Mutational analysis of a nanobody against a sigma-70 region 2 domain protein

The target is the RNA polymerase sigma-70 region 2 domain-containing protein from the Terrabacteria group.

Target sequence: MNKWNYHNYEYAINENMYLVYLLVAKFKVSYQVRDDLLQAGFRGLIKAIRVFDLQKGCQFSKFAIPIILESIKIRLRSIEINEDEVVNLVTSCISAK

Starting nanobody, numbered sequentially along the chain: QVQLVESGGGLVQAGGSLRLSCAASRSTFSFNLMGWYRQAPGKQRELVADIFSNGGTDYADSVKGRFTIARDNAKNTAYLQMNSLKPEDTAVYYCNAIRYRGPLGMLWGQGTQVTVSS

Structure prediction before any mutation:
Amino acid sequence: MNKWNYHNYEYAINENMYLVYLLVAKFKVSYQVRDDLLQAGFRGLIKAIRVFDLQKGCQFSKFAIPIILESIKIRLRSIEINEDEVVNLVTSCISAK
Amino acid sequence: QVQLVESGGGLVQAGGSLRLSCAASRSTFSFNLMGWYRQAPGKQRELVADIFSNGGTDYADSVKGRFTIARDNAKNTAYLQMNSLKPEDTAVYYCNAIRYRGPLGMLWGQGTQVTVSS
């Protein structure tokens, strides 16, 4: 099946929620900021699950990680962290792949 | 045991409005994500809108500008304001709530019928 449904949705979240925890763990931020990043990361995971096309044969994690990181980046900007700090945090996460 | 209770559906004329409510029973608020999905006969369930506890929202393209999702953390309730309703909005609307701190917890409501007549 190329499309999710409500049974596939719960399964996909459960199987892939670890990606959000792993990516957020690479950011060295306060507990309050970490909580915000987790919410942003899960938003990115949900978006990735909704659009992922199984017919393409690529690994979900390789598809989803950039989407999750983009959601985290957007949230970092919205909590008034300056642009240089956002770039440094995202760059550190990318280099630690 | 926590359950989601939807209300606010019904029959409405095209161009009209409805407000759906979804309340979690017997709990302090613990859900990180609440939202609505809808399913028309013979179609798959699709996202309408969702809202995170920090206020972030997403909407399906087909409802942007017409529907607004909100939540009241004190009442453990999510609301979907549906304006400028079209016959294409006719479906059963299901509330969904997700807790992802600690073990994953996901709940679905039983659904409420929304019918938009031309």

All structures and binding outcomes described here come from computational prediction, and none has been measured.

The first trial makes the mutation G102N in the binder's CDR3, and it is predicted to be neutral relative to the starting design, which remains the reference. The glycine only grazes target Y21, and the asparagine finds no lasting partner. Binder N32 and L33 come to rest against target F42 and I46, respectively, without evident benefit.

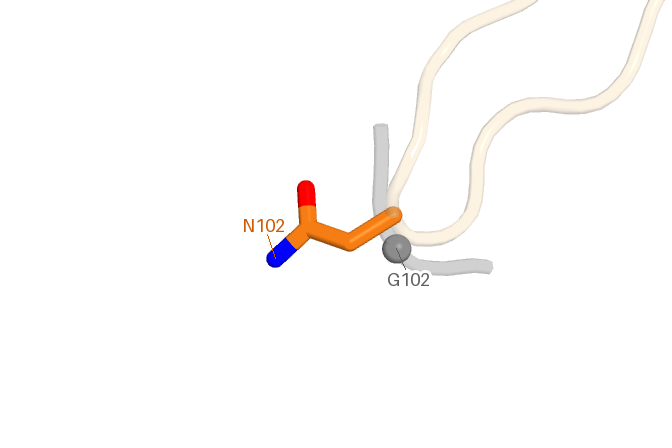
Close-up of G102N, with the old side chain gray and the new one orange; target residues are blue in these views, though none is near enough to appear here. Each close-up shows one of several predicted models, with close polar atoms joined by dashes; the text counts only contacts that most of the models share.

The second trial, M106F in CDR3, is predicted to boost binding. The methionine lies against target E10 alone, whereas the phenylalanine also reaches Y9 and I13 on the same helix. A flat, nonpolar ring probably covers this partly hydrophobic surface better than a slender, flexible chain does. The design carrying M106F becomes the reference.

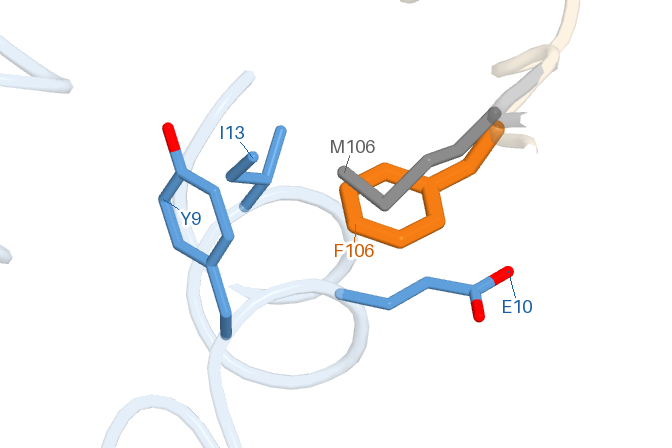
M106F with target Y9, E10 and I13.

With F106W at the same position, computed binding goes down sharply. The phenylalanine's packing against target Y9, E10 and I13 gives way to a complex that cannot be modelled with confidence. The larger indole may not fit the available space, although no reliable structure exists to confirm this. F106 is retained.

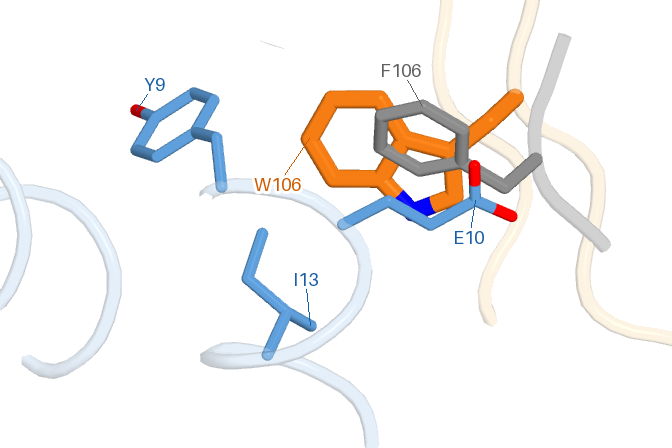
F106W with target Y9, E10 and I13.

In CDR2, S53G is predicted to be tolerated. The serine forms a hydrogen bond with target Q39, which the glycine scarcely reaches. The bond appears to contribute little, perhaps because an exposed hydroxyl is served nearly as well by water. The reference keeps its serine.

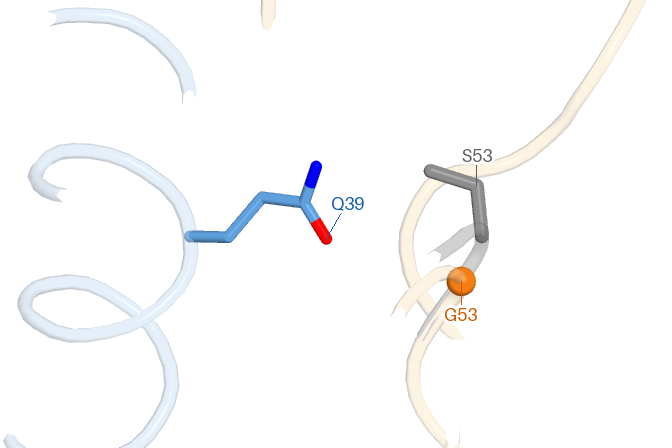
S53G with target Q39.

The next trial combines N54Q in CDR2 with F106R in CDR3, and predicted affinity falls steeply. In the reference, binder N54 lies against target Q39 and is hydrogen-bonded to it, while F106 covers target Y9, E10 and I13. The double mutant has no dependable binding geometry. Either the longer amide or the charge replacing the ring could be responsible, and this trial cannot separate them. Both are discarded.

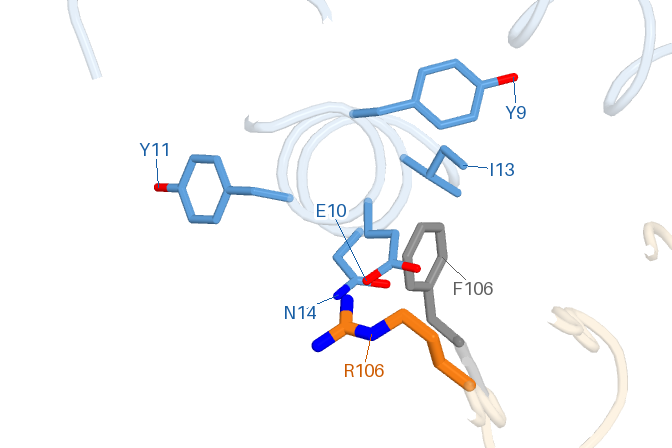
F106R, one of the two mutations in this trial, with target Y9, E10, Y11, I13 and N14.

S53Y leaves computed binding essentially unchanged. The tyrosine gives up the serine's hydrogen bond and makes only glancing contact with target Q39. Binder N54 also loses its backbone hydrogen bond to that glutamine, while framework Y37 gains a hydrogen bond to target R50. Position 53 thus seems to have room for a ring but little use for one, and the reference stands.

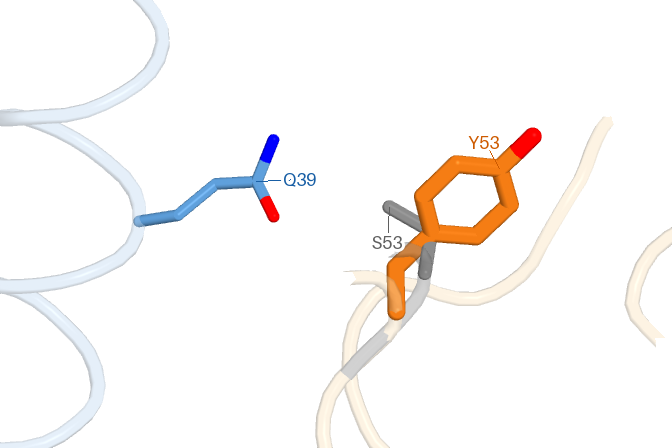
S53Y with target Q39.

Y100F, which removes a hydroxyl from CDR3, is predicted to be advantageous. The tyrosine contacts target Q39 and F42 and has a backbone hydrogen bond with Y21; the phenylalanine instead settles among target I13, F42 and I46. Without a polar tip to satisfy, the ring can presumably enter this hydrophobic patch more easily. Binder Y37 gains a hydrogen bond to target R50, and the improvement comes despite the loss of salt bridges from binder D58 to target R43 and from binder R101 to target D35. Y100F joins M106F in the reference.

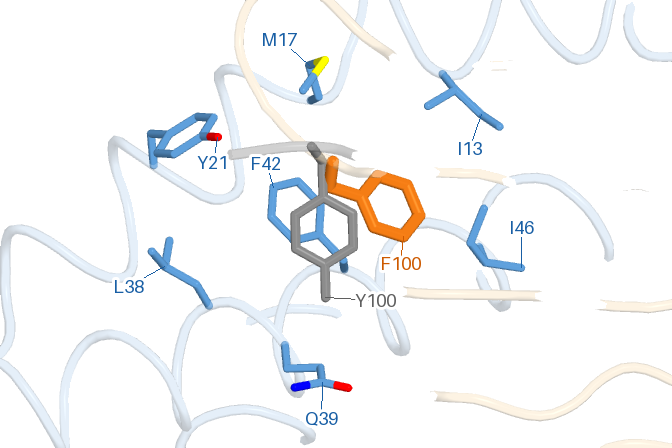
Y100F among target I13, M17, Y21, L38, Q39, F42 and I46.

Together, F52Y in CDR2 and F100L in CDR3 are predicted to be strongly deleterious. The new tyrosine keeps the contacts of binder F52 with target F42 and R43. The leucine retains F42 and picks up target M17 and a backbone hydrogen bond with Y21, but no longer reaches I13 or I46. Binder I98 and F106 both lose target Y9, and other new contacts do not compensate. Poorer filling of the hydrophobic patch is a plausible cause, though the added hydroxyl at position 52 cannot be excluded. Neither mutation is kept.

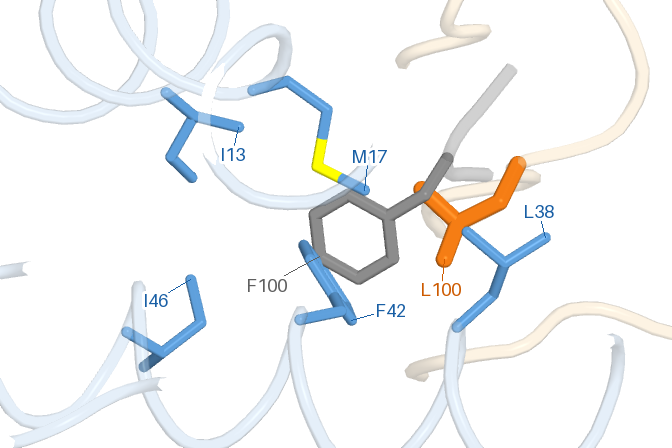
F100L, made together with F52Y, with target I13, M17, L38, F42 and I46.

Computed binding also goes down heavily when D50N in CDR2 is paired with R101E in CDR3. Binder D50 forms a salt bridge with target R50 in the reference, while binder R101 only brushes target M17 and Y21. The mutant cannot be placed on the target with confidence. Neutralizing the aspartate is the more obvious suspect, but the charge reversal at position 101 may also matter, and the pair is dropped.

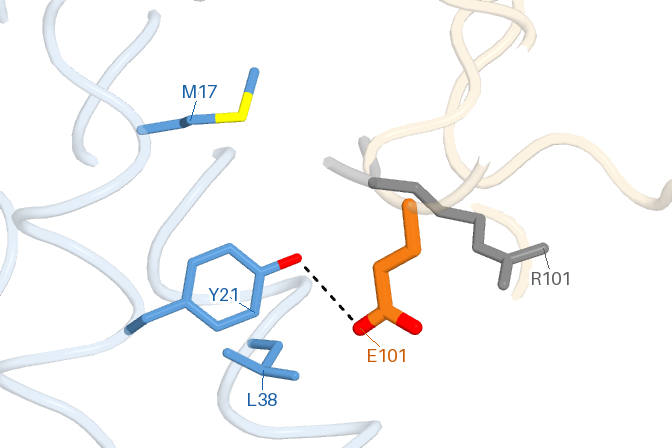
R101E, made together with D50N, with target M17, Y21 and L38.

With G56D in CDR2 and G102R in CDR3, predicted affinity rises. The aspartate lies against target R43, which the glycine hardly touched, and so places an acidic group beside a basic one, although no salt bridge is seen in this model. Position 102 remains at the fringe of target M17 as either glycine or arginine. The contacts point toward position 56, but the gain can be assigned only to the pair. Both mutations enter the reference.

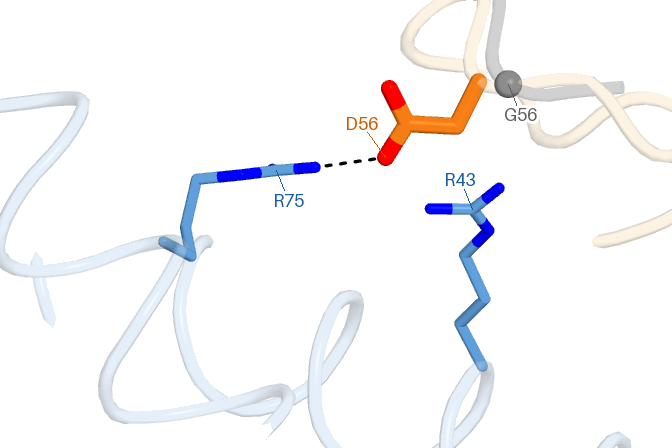
G56D, made together with G102R, with target R43 and R75.

Introduced alone, F106R is predicted to be severely damaging. The arginine forms a salt bridge with target E10 but abandons the ring's contacts with Y9 and I13. The binder shifts, its Y37 loses hydrogen bonds to target Y9 and R50, and its F52 moves from target F42 to I46. An exposed ion pair is apparently a poor exchange for well-fitted nonpolar packing. This mutation could therefore be enough to explain the earlier loss with N54Q and F106R. The phenylalanine stays.

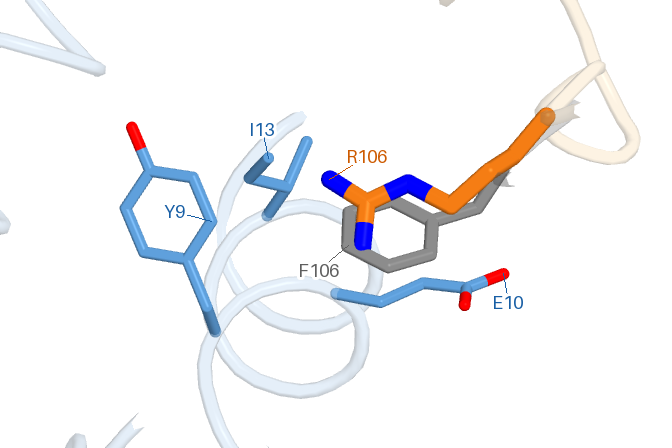
F106R with target Y9, E10 and I13.

F100I is predicted to diminish binding. The isoleucine preserves the contact with target F42 and the backbone hydrogen bond with Y21, but trades I13 and I46 for M17 and L38. The nanobody repositions, losing the hydrogen bonds from its Y37 to target Y9 and R50 and from its T57 to target R43. Hydrophobicity alone seems insufficient here, since a short, branched side chain does not span the patch as the ring does. The reference keeps F100.

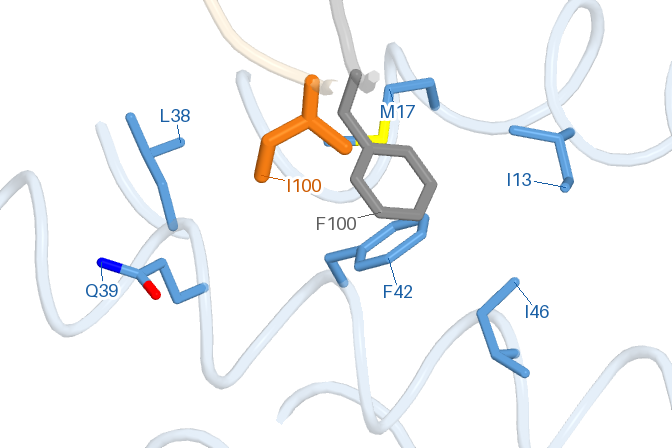
F100I with target I13, M17, L38, Q39, F42 and I46.

The CDR3 mutation R101S is predicted to be neutral. Arginine and serine alike sit just at the edge of target M17, and a salt bridge that appears between binder D56 and target R43 brings no clear gain. The positive charge at position 101 thus seems dispensable in this background, though that does not show that a negative one would be accepted. The reference is unchanged.

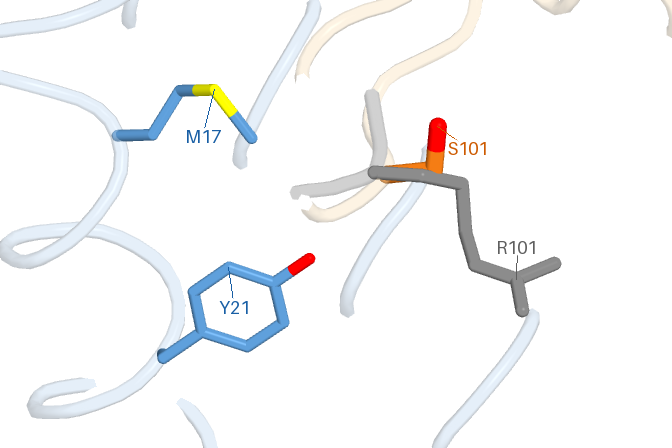
R101S with target M17 and Y21.

Computed binding holds about level with D56S in CDR2. The aspartate's packing against target R43 is replaced by a backbone hydrogen bond with the same residue. Binder D50 gains a salt bridge to that arginine, while binder T57 loses its hydrogen bond to it and binder L104 leaves target M17. R43 appears able to exchange partners, so the earlier gain from G56D and G102R is unlikely to depend on a negative charge at position 56. The aspartate is carried forward.

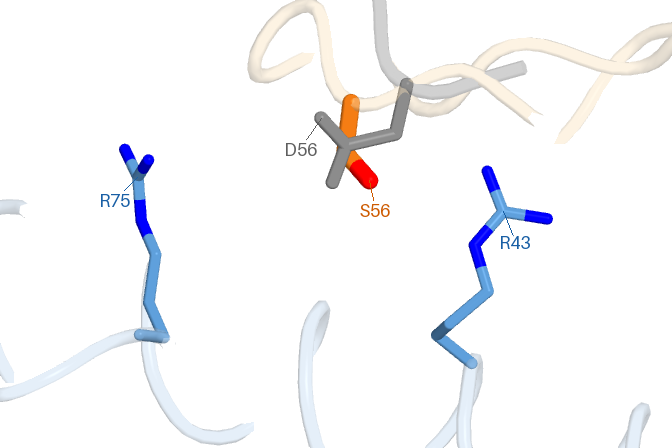
D56S with target R43 and R75.

D58Y, also in CDR2, is predicted to be deleterious. The aspartate forms a salt bridge with target R50, whereas the tyrosine merely rests against it. The binder moves on the target, with loss of the hydrogen bonds from binder Y37 to target Y9 and R50 and from binder S53 to target Q39. Lost charge complementarity, added bulk or both may be the cause, and D58 is retained.

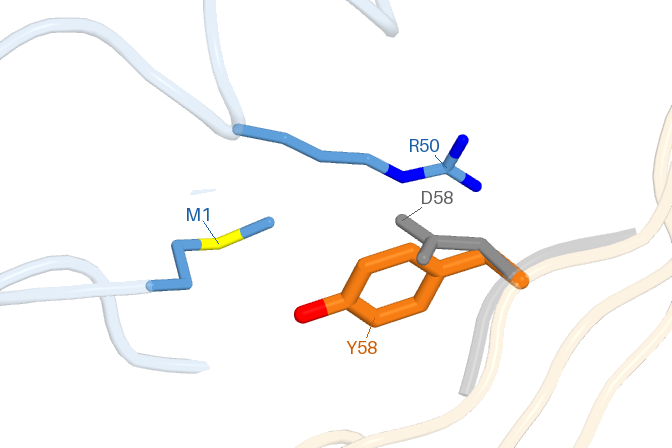
D58Y with target M1 and R50, the old binder being superimposed on the new pose.

The conservative mutation S53T is predicted to be tolerated. Although threonine keeps a hydroxyl, it does not reproduce the serine's hydrogen bond and only skims target Q39. Glycine, tyrosine and threonine all give up this bond at no apparent cost, which marks position 53 as permissive. The reference stays as it is.

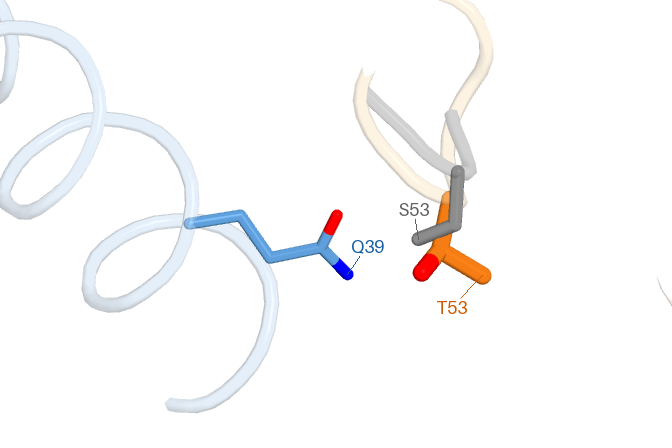
S53T with target Q39.

When F100Y restores the original CDR3 tyrosine, predicted affinity falls a long way. The ring keeps target F42 but loses I13, I46 and the backbone hydrogen bond with Y21. Binder F52 and L104 also part from target F42 and I13, respectively. Salt bridges form from binder D56 to target R43 and from binder R101 to target D35, yet fail to make up the deficit. This reversal supports the inference that the hydroxyl keeps the ring from seating in the nonpolar patch, and F100 remains.

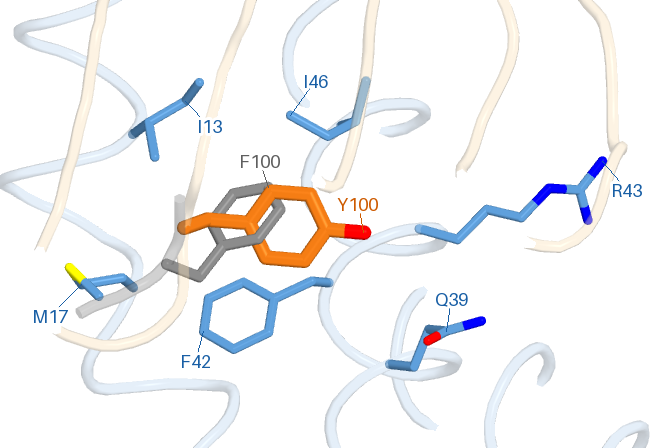
F100Y with target I13, M17, Q39, F42, R43 and I46.

Shortening a CDR3 side chain with I98V makes no appreciable difference to computed binding. The isoleucine contacts target Y9 and the valine contacts I13 instead, while binder L104 loses target M17. Either branched, nonpolar residue seems adequate at this position, and the reference keeps I98.

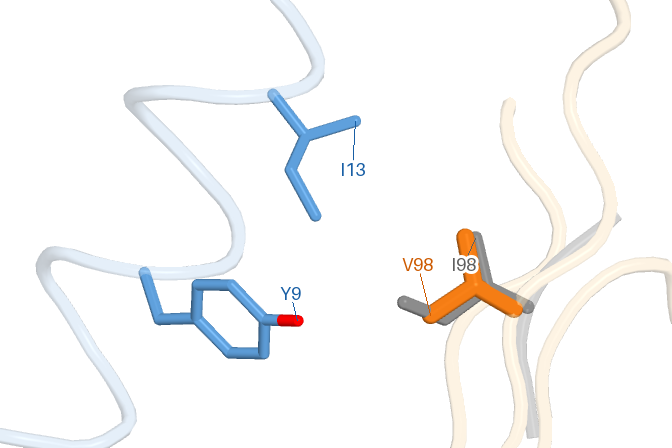
I98V with target Y9 and I13.

The best design overall carries G56D, Y100F, G102R and M106F. Its interface is modelled with confidence, and its predicted binding is far better than that of the starting nanobody.

Final sequence: QVQLVESGGGLVQAGGSLRLSCAASRSTFSFNLMGWYRQAPGKQRELVADIFSNGDTDYADSVKGRFTIARDNAKNTAYLQMNSLKPEDTAVYYCNAIRFRRPLGFLWGQGTQVTVSS

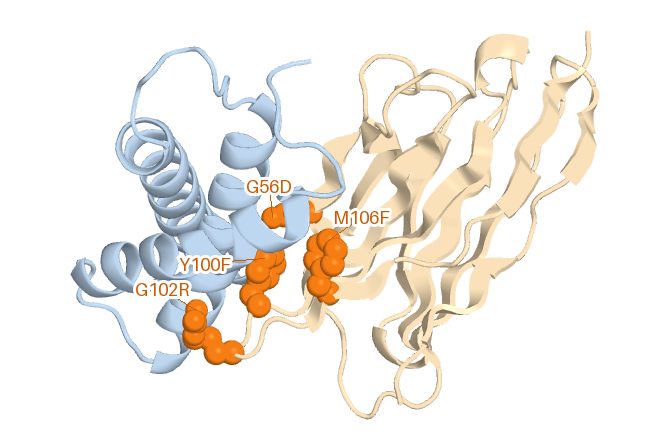
The whole final complex, with the target pale blue, the binder pale orange and the side chains that differ from the start shown as orange spheres.

The predictions favor, above all, a phenylalanine at each of two CDR3 positions. Binder F100 spans target I13, F42 and I46, and binder F106 covers target Y9, E10 and I13. These rings are flanked by nonpolar contacts from binder I98 to target Y9, from L104 to target I13, N14 and M17, and from F52 to target F42 and R43. Shape appears to matter as well as hydrophobicity: tyrosine and isoleucine are disfavored at position 100, as are tryptophan and arginine at position 106, where methionine is also inferior.

Around target R50, the models favor acidic partners at binder positions 50 and 58, alongside framework Y37, which hydrogen-bonds to target Y9 and R50. The support is direct for D58 but only suggestive for D50, which was never mutated alone; the same caution applies to F52 and N54. Positions 53 and 101 accept some variation, position 98 takes isoleucine or valine, and position 56 takes aspartate or serine, while G102R is favored only as part of a pair. The main thing to avoid, according to these predictions, is giving up the fit of either phenylalanine for a peripheral salt bridge.